# Nanobody replacements against a Pseudomonas GIY-YIG nuclease family protein

The surface this nanobody covers is made mostly of loops, with a small contribution from strand residues. It belongs to a GIY-YIG nuclease family protein from the Pseudomonas aeruginosa group.

Target sequence: MNYGFIYCLENRAFPGIYKVGMTERSPSTRCDELSSSTSIPHPFEILFYMEVESARTVEAMAFSLFDAVRVNASREFFKLDPIELYESLKQYAMTDYVSPDFLLMQHRKVDEVSA

Starting nanobody (VHH): EVQLVESGGGLVQPGGSLTLSCAASGFIPNELANAWYRQAPGKKRELVAGILSVGDTDYMDSVKGRFTISRDNAKNSVYLQMNSLRAEDTAVYYCATFYVDDDEFEAVWGQGTLVTVSS

Folding the sequences together gives this model.
Amino acid sequence: MNYGFIYCLENRAFPGIYKVGMTERSPSTRCDELSSSTSIPHPFEILFYMEVESARTVEAMAFSLFDAVRVNASREFFKLDPIELYESLKQYAMTDYVSPDFLLMQHRKVDEVSA
Amino acid sequence: EVQLVESGGGLVQPGGSLTLSCAASGFIPNELANAWYRQAPGKKRELVAGILSVGDTDYMDSVKGRFTISRDNAKNSVYLQMNSLRAEDTAVYYCATFYVDDDEFEAVWGQGTLVTVSS
Repeated sequence: MNYGFIYCLENRAFPGIYKVGMTERSPSTRCDELSSSTSIPHPFEILFYMEVESARTVEAMAFSLFDAVRVNASREFFKLDPIELYESLKQYAMTDYVSPDFLLMQHRKVDEVSA
Repeated sequence: EVQLVESGGGLVQPGGSLTLSCAASGFIPNELANAWYRQAPGKKRELVAGILSVGDTDYMDSVKGRFTISRDNAKNSVYLQMNSLRAEDTAVYYCATFYVDDDEFEAVWGQGTLVTVSS
């Protein structure tokens, strides 16, 4: 088993497309690394991450579940609803982090369903 | 190496229209999005409009209803139609393409085209 994190990132340069990946270290450090390119005008921002027991397995399952919404042939970019991703994976989370922006998205979705 | 070349900038009166074009020379693997940015003197570069590879568009609030981003895959070109131009739209406009090459996230930028909106 490889303990690690599954993470979901956004970038304002392409709203509606999300990067989904895993890291065995800090999700914040990984996000900073991805944001460090001098050609990239906006940093990636964490929407959420989850600590899981088998990060590579959970990542592979997430990629399989959302394969139909993968952007082009890219491996880790998806045109998906991040709330649906979160709900699909939360049963595997030992701990999680959700950003303030993601929390607002969750509240808006609950309101839409209740209407 | 891929190059982006903007064209279509110039001097226009308030209320006028311009069409900016961005042509790509060469192949860009796994495109995610094309975008137009602008930078006025002394200001930060700001995202004006974006079009995702899957077709969805998005705009900054101040240009909604006035600007339209579009893409012609056959010509490998991206356009920004700018209508009802205002003095505050004066800036150098840059096109960008965001893509993935060999699992690395990349961007390529054009050199910019100047738009001046003045009486």

Every structure and effect described here is computed, not measured. Numbering runs sequentially along each chain and follows no antibody scheme. Each mutant is made from the running best, initially the starting nanobody, and compared with it.

## 1. Leu52 to Trp, Asp56 to Gln, Ala107 to His

For binding to the target, these replacements are predicted to be harmful. They enlarge side chains in CDR2 and CDR3 and remove a CDR2 charge. Neither the start nor the mutant docks reliably, so contacts cannot explain the result.

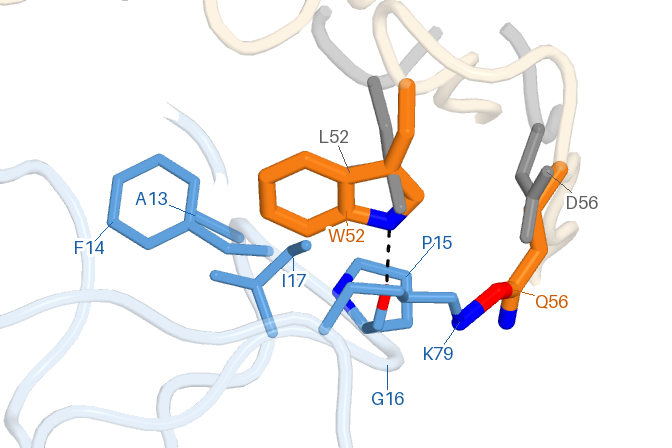
Leu52 to Trp and Asp56 to Gln, with old side chains gray, new ones orange, and target residues including Phe14, Ile17 and Lys79 blue. These views use one predicted model apiece and draw its polar contacts as dashes; some don't hold up in repeat predictions, and the text doesn't count them.

## 2. Ser53 to Thr, Phe98 to Leu, Phe105 to Leu

Following these replacements, the modelled complex is less stable. CDR2 gains a methyl group and CDR3 loses two aromatic rings. The binding mode stays uncertain, and the blame cannot be divided.

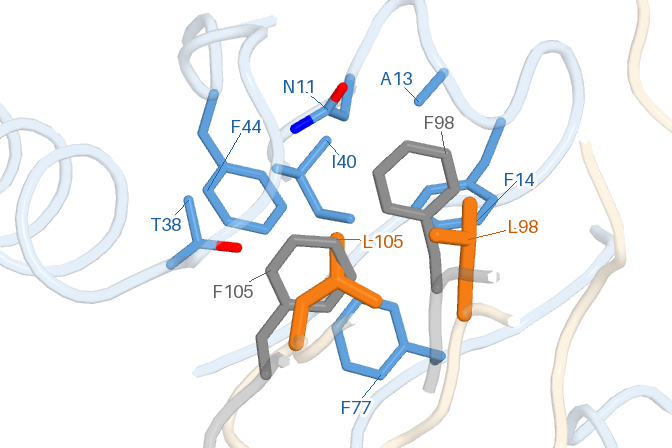
Phe98 to Leu and Phe105 to Leu, with target Phe14, Ile40 and Phe44.

## 3. Asp58 to Met

Predicted binding after this replacement is weaker. A flexible, nonpolar side chain takes the place of a CDR2 acid, but there is no dependable structure to interpret.

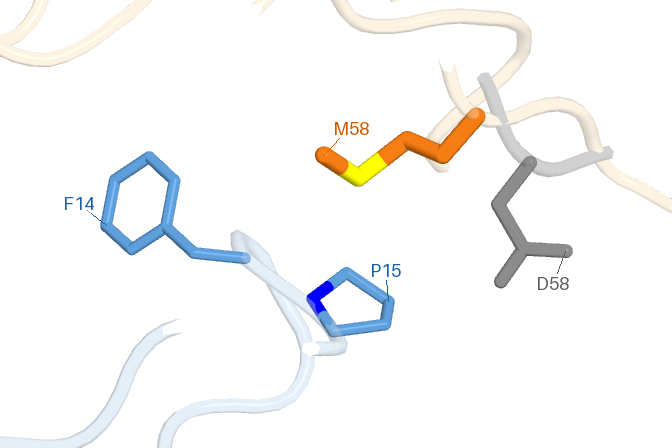
Asp58 to Met, with target Phe14 and Pro15.

## 4. Asp56 to Phe

This replacement is computed to harm binding. It trades a CDR2 charge for an aromatic ring. Either change could matter, since the nanobody's placement remains unresolved.

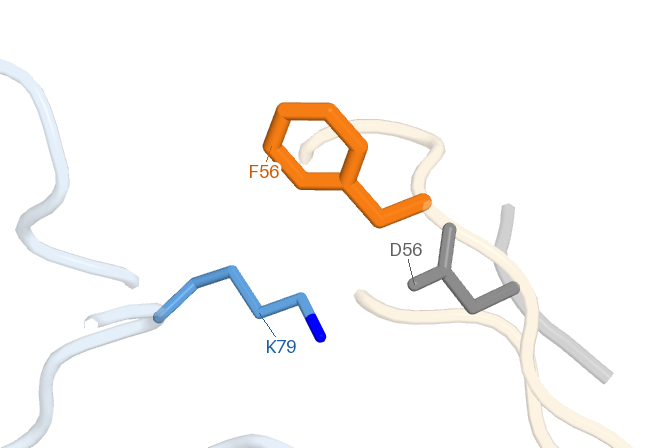
Asp56 to Phe, with target Lys79.

## 5. Leu52 to Val, Ser53 to Gln, Asp56 to Gln

With these CDR2 replacements, the complex is expected to be less stable. Position 52 shrinks, 53 lengthens and 56 becomes neutral. No trustworthy contacts are available to separate their effects.

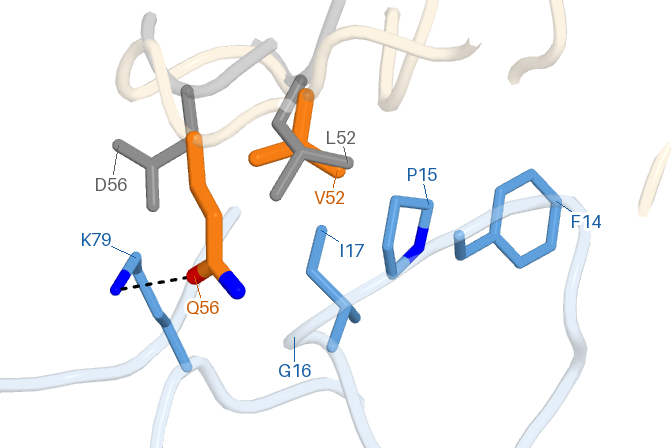
Leu52 to Val and Asp56 to Gln, with target Phe14, Ile17 and Lys79.

## 6. Asp56 to Ile

Modelled binding is weaker. Docking is still uncertain, but both aromatic and aliphatic replacements now fare worse than aspartate, suggesting that this position prefers a small or charged side chain.

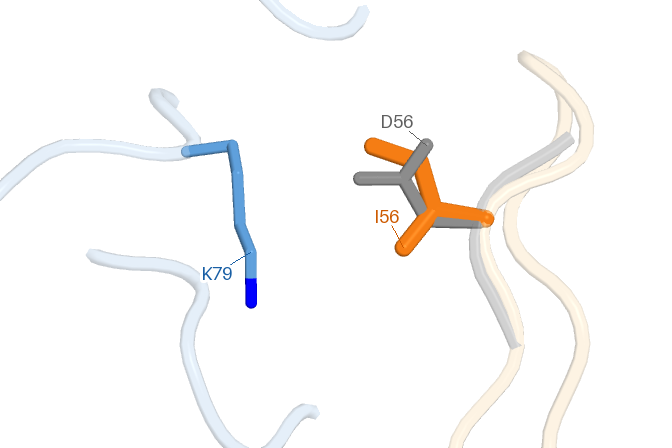
Asp56 to Ile, with target Lys79 and the old binder laid onto the new pose.

## 7. Phe98 to Asp

For predicted binding, this replacement is harmful. A short acid removes much of the nonpolar surface at this CDR3 position, though no reliable geometry shows what that surface touches.

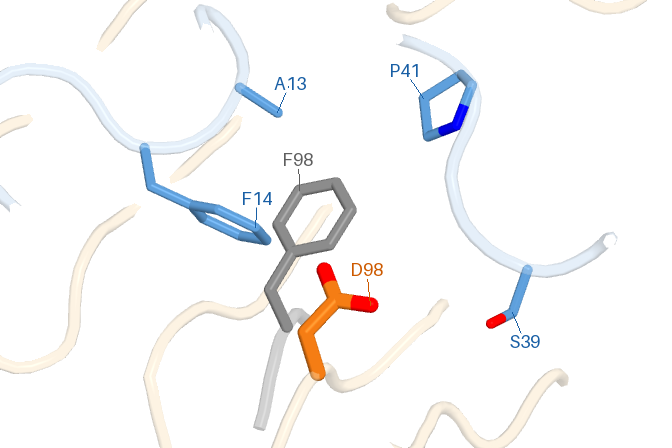
Phe98 to Asp, with target Ala13, Phe14, Ser39 and Pro41.

## 8. Phe98 to Leu

Following this replacement, the computed complex is less stable. Contacts are again unresolved. Leucine is still hydrophobic, so the ring's size or flat shape may be what counts.

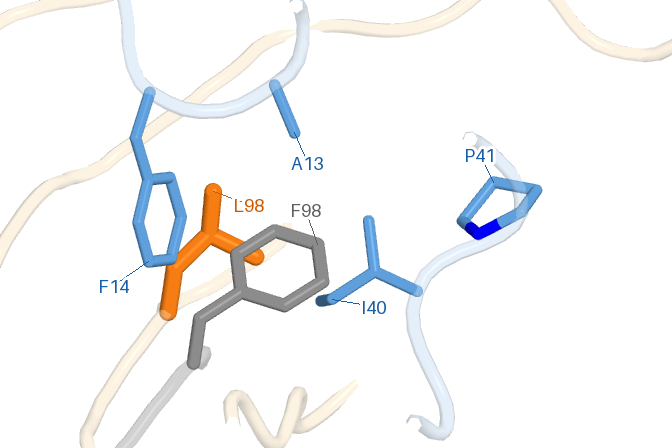
Phe98 to Leu, with target Ala13, Phe14, Ile40 and Pro41.

## 9. Glu31 to Val, Val54 to Asp, Phe105 to Leu

Predicted binding after these replacements is far stronger, and this mutant becomes the running best. The nanobody now takes up a well-defined position. In CDR1, the backbone of Val31 hydrogen bonds to target Asn72. In CDR2, Asp54 lies against target Lys79 and forms a salt bridge with it. In CDR3, Leu105 nestles among target Phe14, Ile40 and Phe44.

An acid facing lysine and a leucine in a hydrophobic patch both make chemical sense, but no single replacement can take the credit. Leu105 also appears in mutant 2, so it does not guarantee a gain.

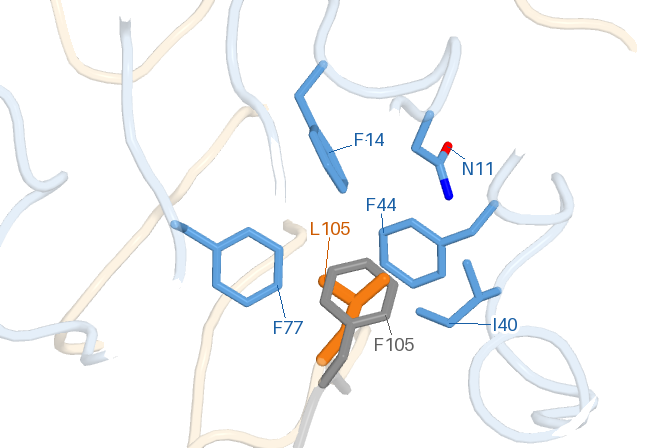
Phe105 to Leu, with target Phe14, Ile40, Phe44 and Phe77.

## 10. Ala107 to Gly

This replacement is predicted to benefit binding and is carried forward. Ala107 in CDR3 rests against target Ser39, whereas Gly107 hydrogen bonds to that serine through its own backbone. Losing the methyl group probably lets the main chain approach or turn more favorably.

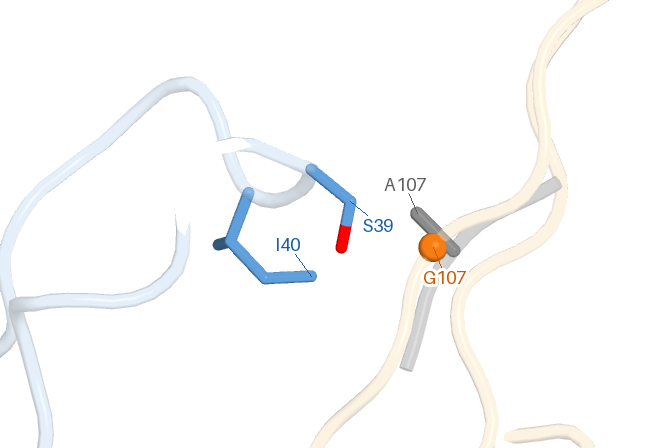
Ala107 to Gly, with target Ser39 and Ile40.

## 11. Val100 to Ile

The modelled complex is less stable after this replacement. Either CDR3 side chain contacts target Ser74 and Phe77, so the extra carbon finds no new partner. Meanwhile, binder Asn30 loses its hydrogen bond to the backbone of target Ala73. The added bulk may nudge CDR1 away.

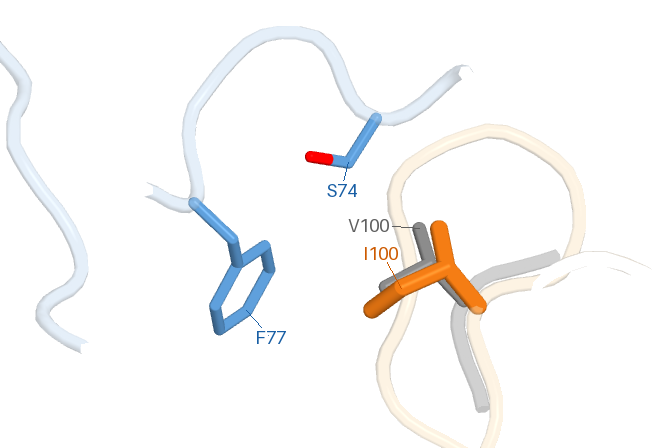
Val100 to Ile, with target Ser74 and Phe77.

## 12. Leu32 to Val, Glu106 to Asn, Gly107 to Ala

Binding is expected to be far weaker. Leu32 in CDR1 reaches target Phe14, Val71 and Phe77, while the shorter valine meets Phe14 and Ile17. Ala107 gives up the backbone hydrogen bond and only grazes target Ser39 and Ile40, as position 106 does before and after.

Binder Asn30 also loses its bond to the target Ala73 backbone, and binder Leu52 parts from target Pro15. Undoing Gly107 probably explains some of the drop and poorer packing at 32 may add to it, but this mutant cannot separate them.

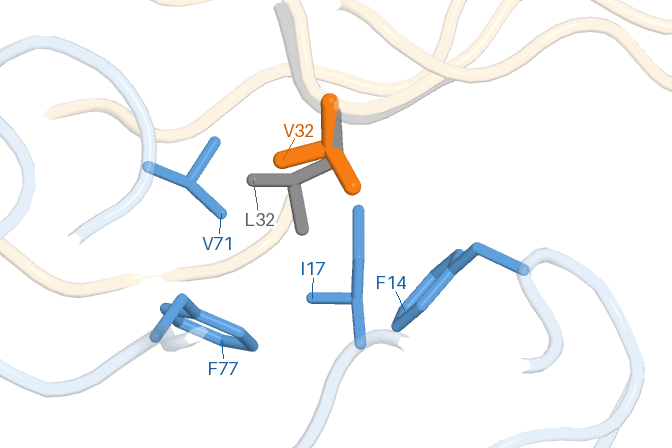
Leu32 to Val, with target Phe14, Ile17, Val71 and Phe77.

## 13. Phe98 to Val

For binding to the target, this replacement is computed to be harmful. The ring spans target Ala13, Ile40 and Pro41, and valine exchanges those partners for Phe14. Binder Asp103 also leaves target Arg75 and ends up near the like charge of target Glu76. As with aspartate and leucine at 98, a smaller side chain seems unable to do the ring's job.

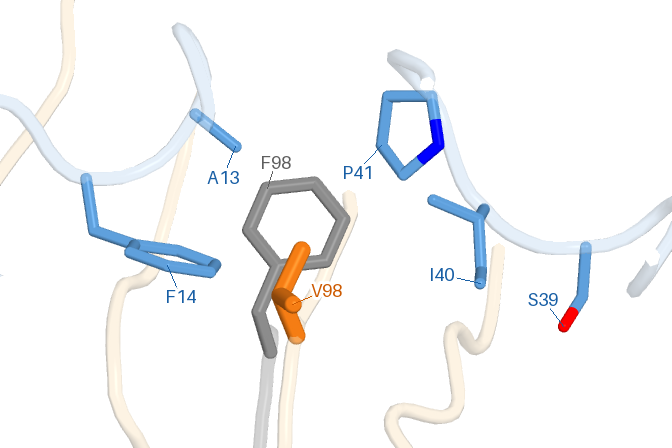
Phe98 to Val, with target Ala13, Phe14, Ile40 and Pro41.

## 14. Asp58 to Tyr

Following this replacement, the predicted complex is more stable, giving a new running best. Asp58 hardly reaches target Pro15. Tyrosine lies against both Ala13 and Pro15 and hydrogen bonds to the Ala13 backbone, although binder Leu52 loses its own Pro15 contact.

A ring with a polar tip appears to suit this loop's small nonpolar side chains and accessible backbone. Methionine lacks that combination, which may explain mutant 3, though its background differs.

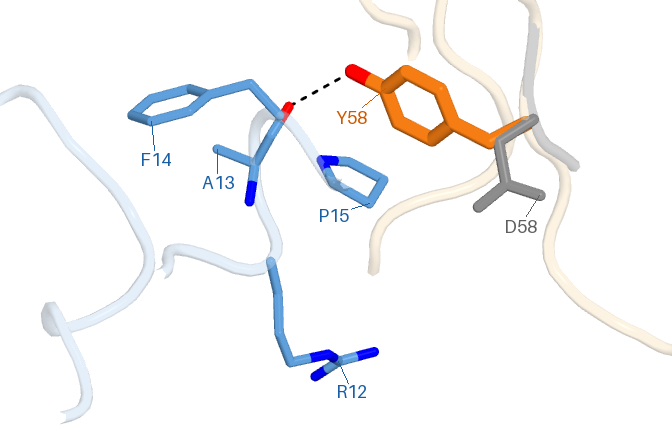
Asp58 to Tyr, with target Arg12, Ala13, Phe14 and Pro15.

## 15. Glu106 to Asn

Modelled binding is about the same, so the running best keeps glutamate. Both CDR3 residues merely brush target Ser39 and Ile40, which is probably why charge and length matter little. This also suggests that Asn106 is not the main problem in mutant 12.

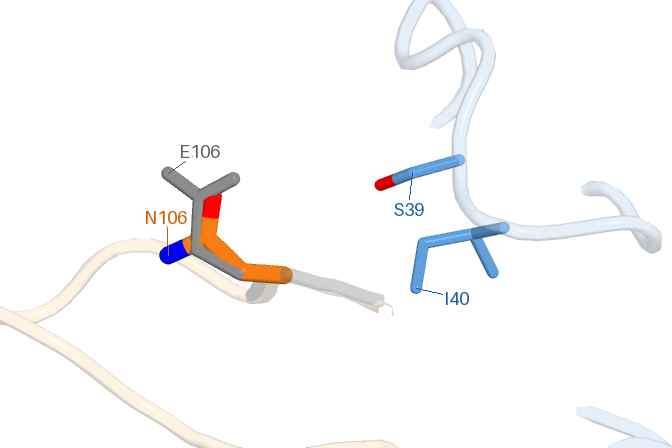
Glu106 to Asn, with target Ser39 and Ile40.

## 16. Leu32 to Trp, Phe98 to Tyr, Asp103 to Tyr

Together these replacements are predicted to be very harmful to binding, and the nanobody no longer docks reliably. All three alter interface residues: Leu32 against target Phe14, Val71 and Phe77, Phe98 against target Ala13, Ile40 and Pro41, and Asp103 against target Arg75. Crowding by the larger side chains is plausible, but no dependable new contacts confirm it.

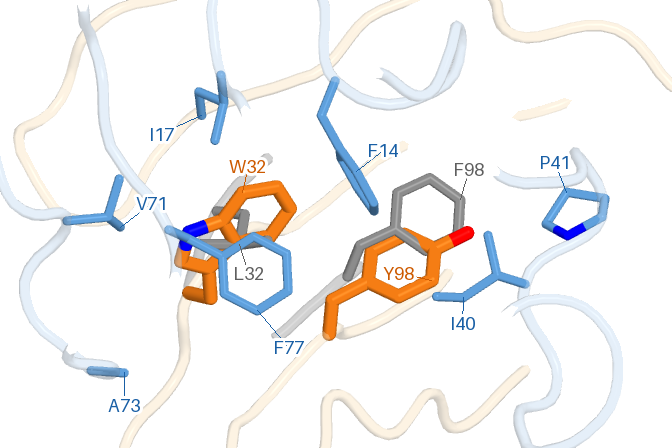
Leu32 to Trp and Phe98 to Tyr, with target Phe14, Ile40, Pro41, Val71 and Phe77.

## 17. Gly107 to Leu

With this replacement, the computed complex is less stable. Leucine only skims target Ser39, Ile40 and Pro41, and its backbone no longer bonds to Ser39. Binder Trp109 loses its hydrogen bond to the Ser39 backbone too, and a new contact between binder Phe98 and target Phe14 does not compensate. As with alanine, a side chain here seems to obstruct close approach.

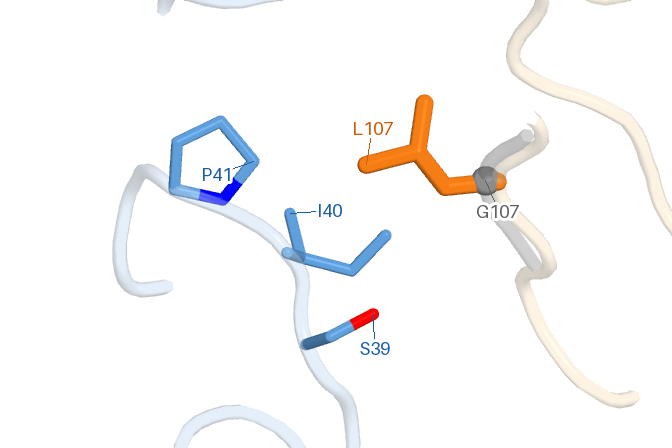
Gly107 to Leu, with target Ser39, Ile40 and Pro41.

## The overall best

Mutant 14 ranks highest, with a confidently modelled interface and far better predicted binding than the start. It carries Glu31 to Val, Val54 to Asp, Asp58 to Tyr, Phe105 to Leu and Ala107 to Gly.

Final sequence: EVQLVESGGGLVQPGGSLTLSCAASGFIPNVLANAWYRQAPGKKRELVAGILSDGDTYYMDSVKGRFTISRDNAKNSVYLQMNSLRAEDTAVYYCATFYVDDDELEGVWGQGTLVTVSS

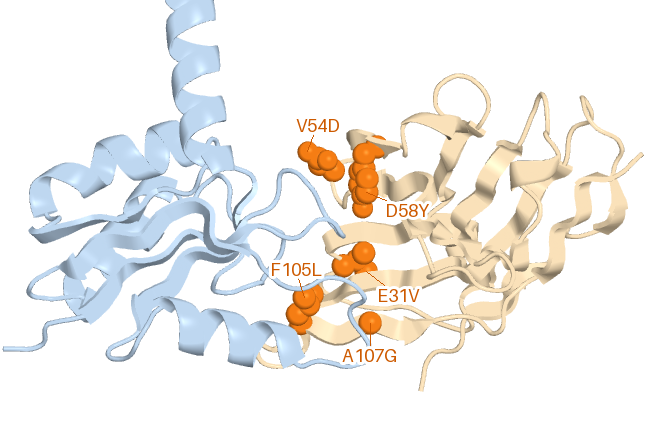
The whole final complex, with the target pale blue, the binder pale orange and side chains that differ from the start as orange spheres.

## What this target wants from a binder

The predictions favor well-fitted hydrophobic side chains around target Phe14, Ile40 and Phe77, supplied by binder Leu32, Leu52, Phe98, Val100 and Leu105. Single replacements support phenylalanine at 98 and valine at 100. The case for the leucines rests on contacts and combined replacements.

Around that core, the models favor acids at binder positions 54 and 56. Both form salt bridges with target Lys79 in the final complex, which may explain why every mutant lacking Asp56 fares worse. Tyrosine suits position 58, pairing ring packing with a hydrogen bond. Glycine at 107 lets the binder backbone bond to target Ser39, and the framework holds the same target loop, with Trp109 bonding to the Ser39 backbone and Tyr37 to His42.

Binder position 106 tolerates asparagine. The predictions argue against shrinking Phe98, enlarging Val100, putting a hydrophobic residue at 56, adding a side chain at 107, or placing larger aromatics at 32, 98 and 103 together.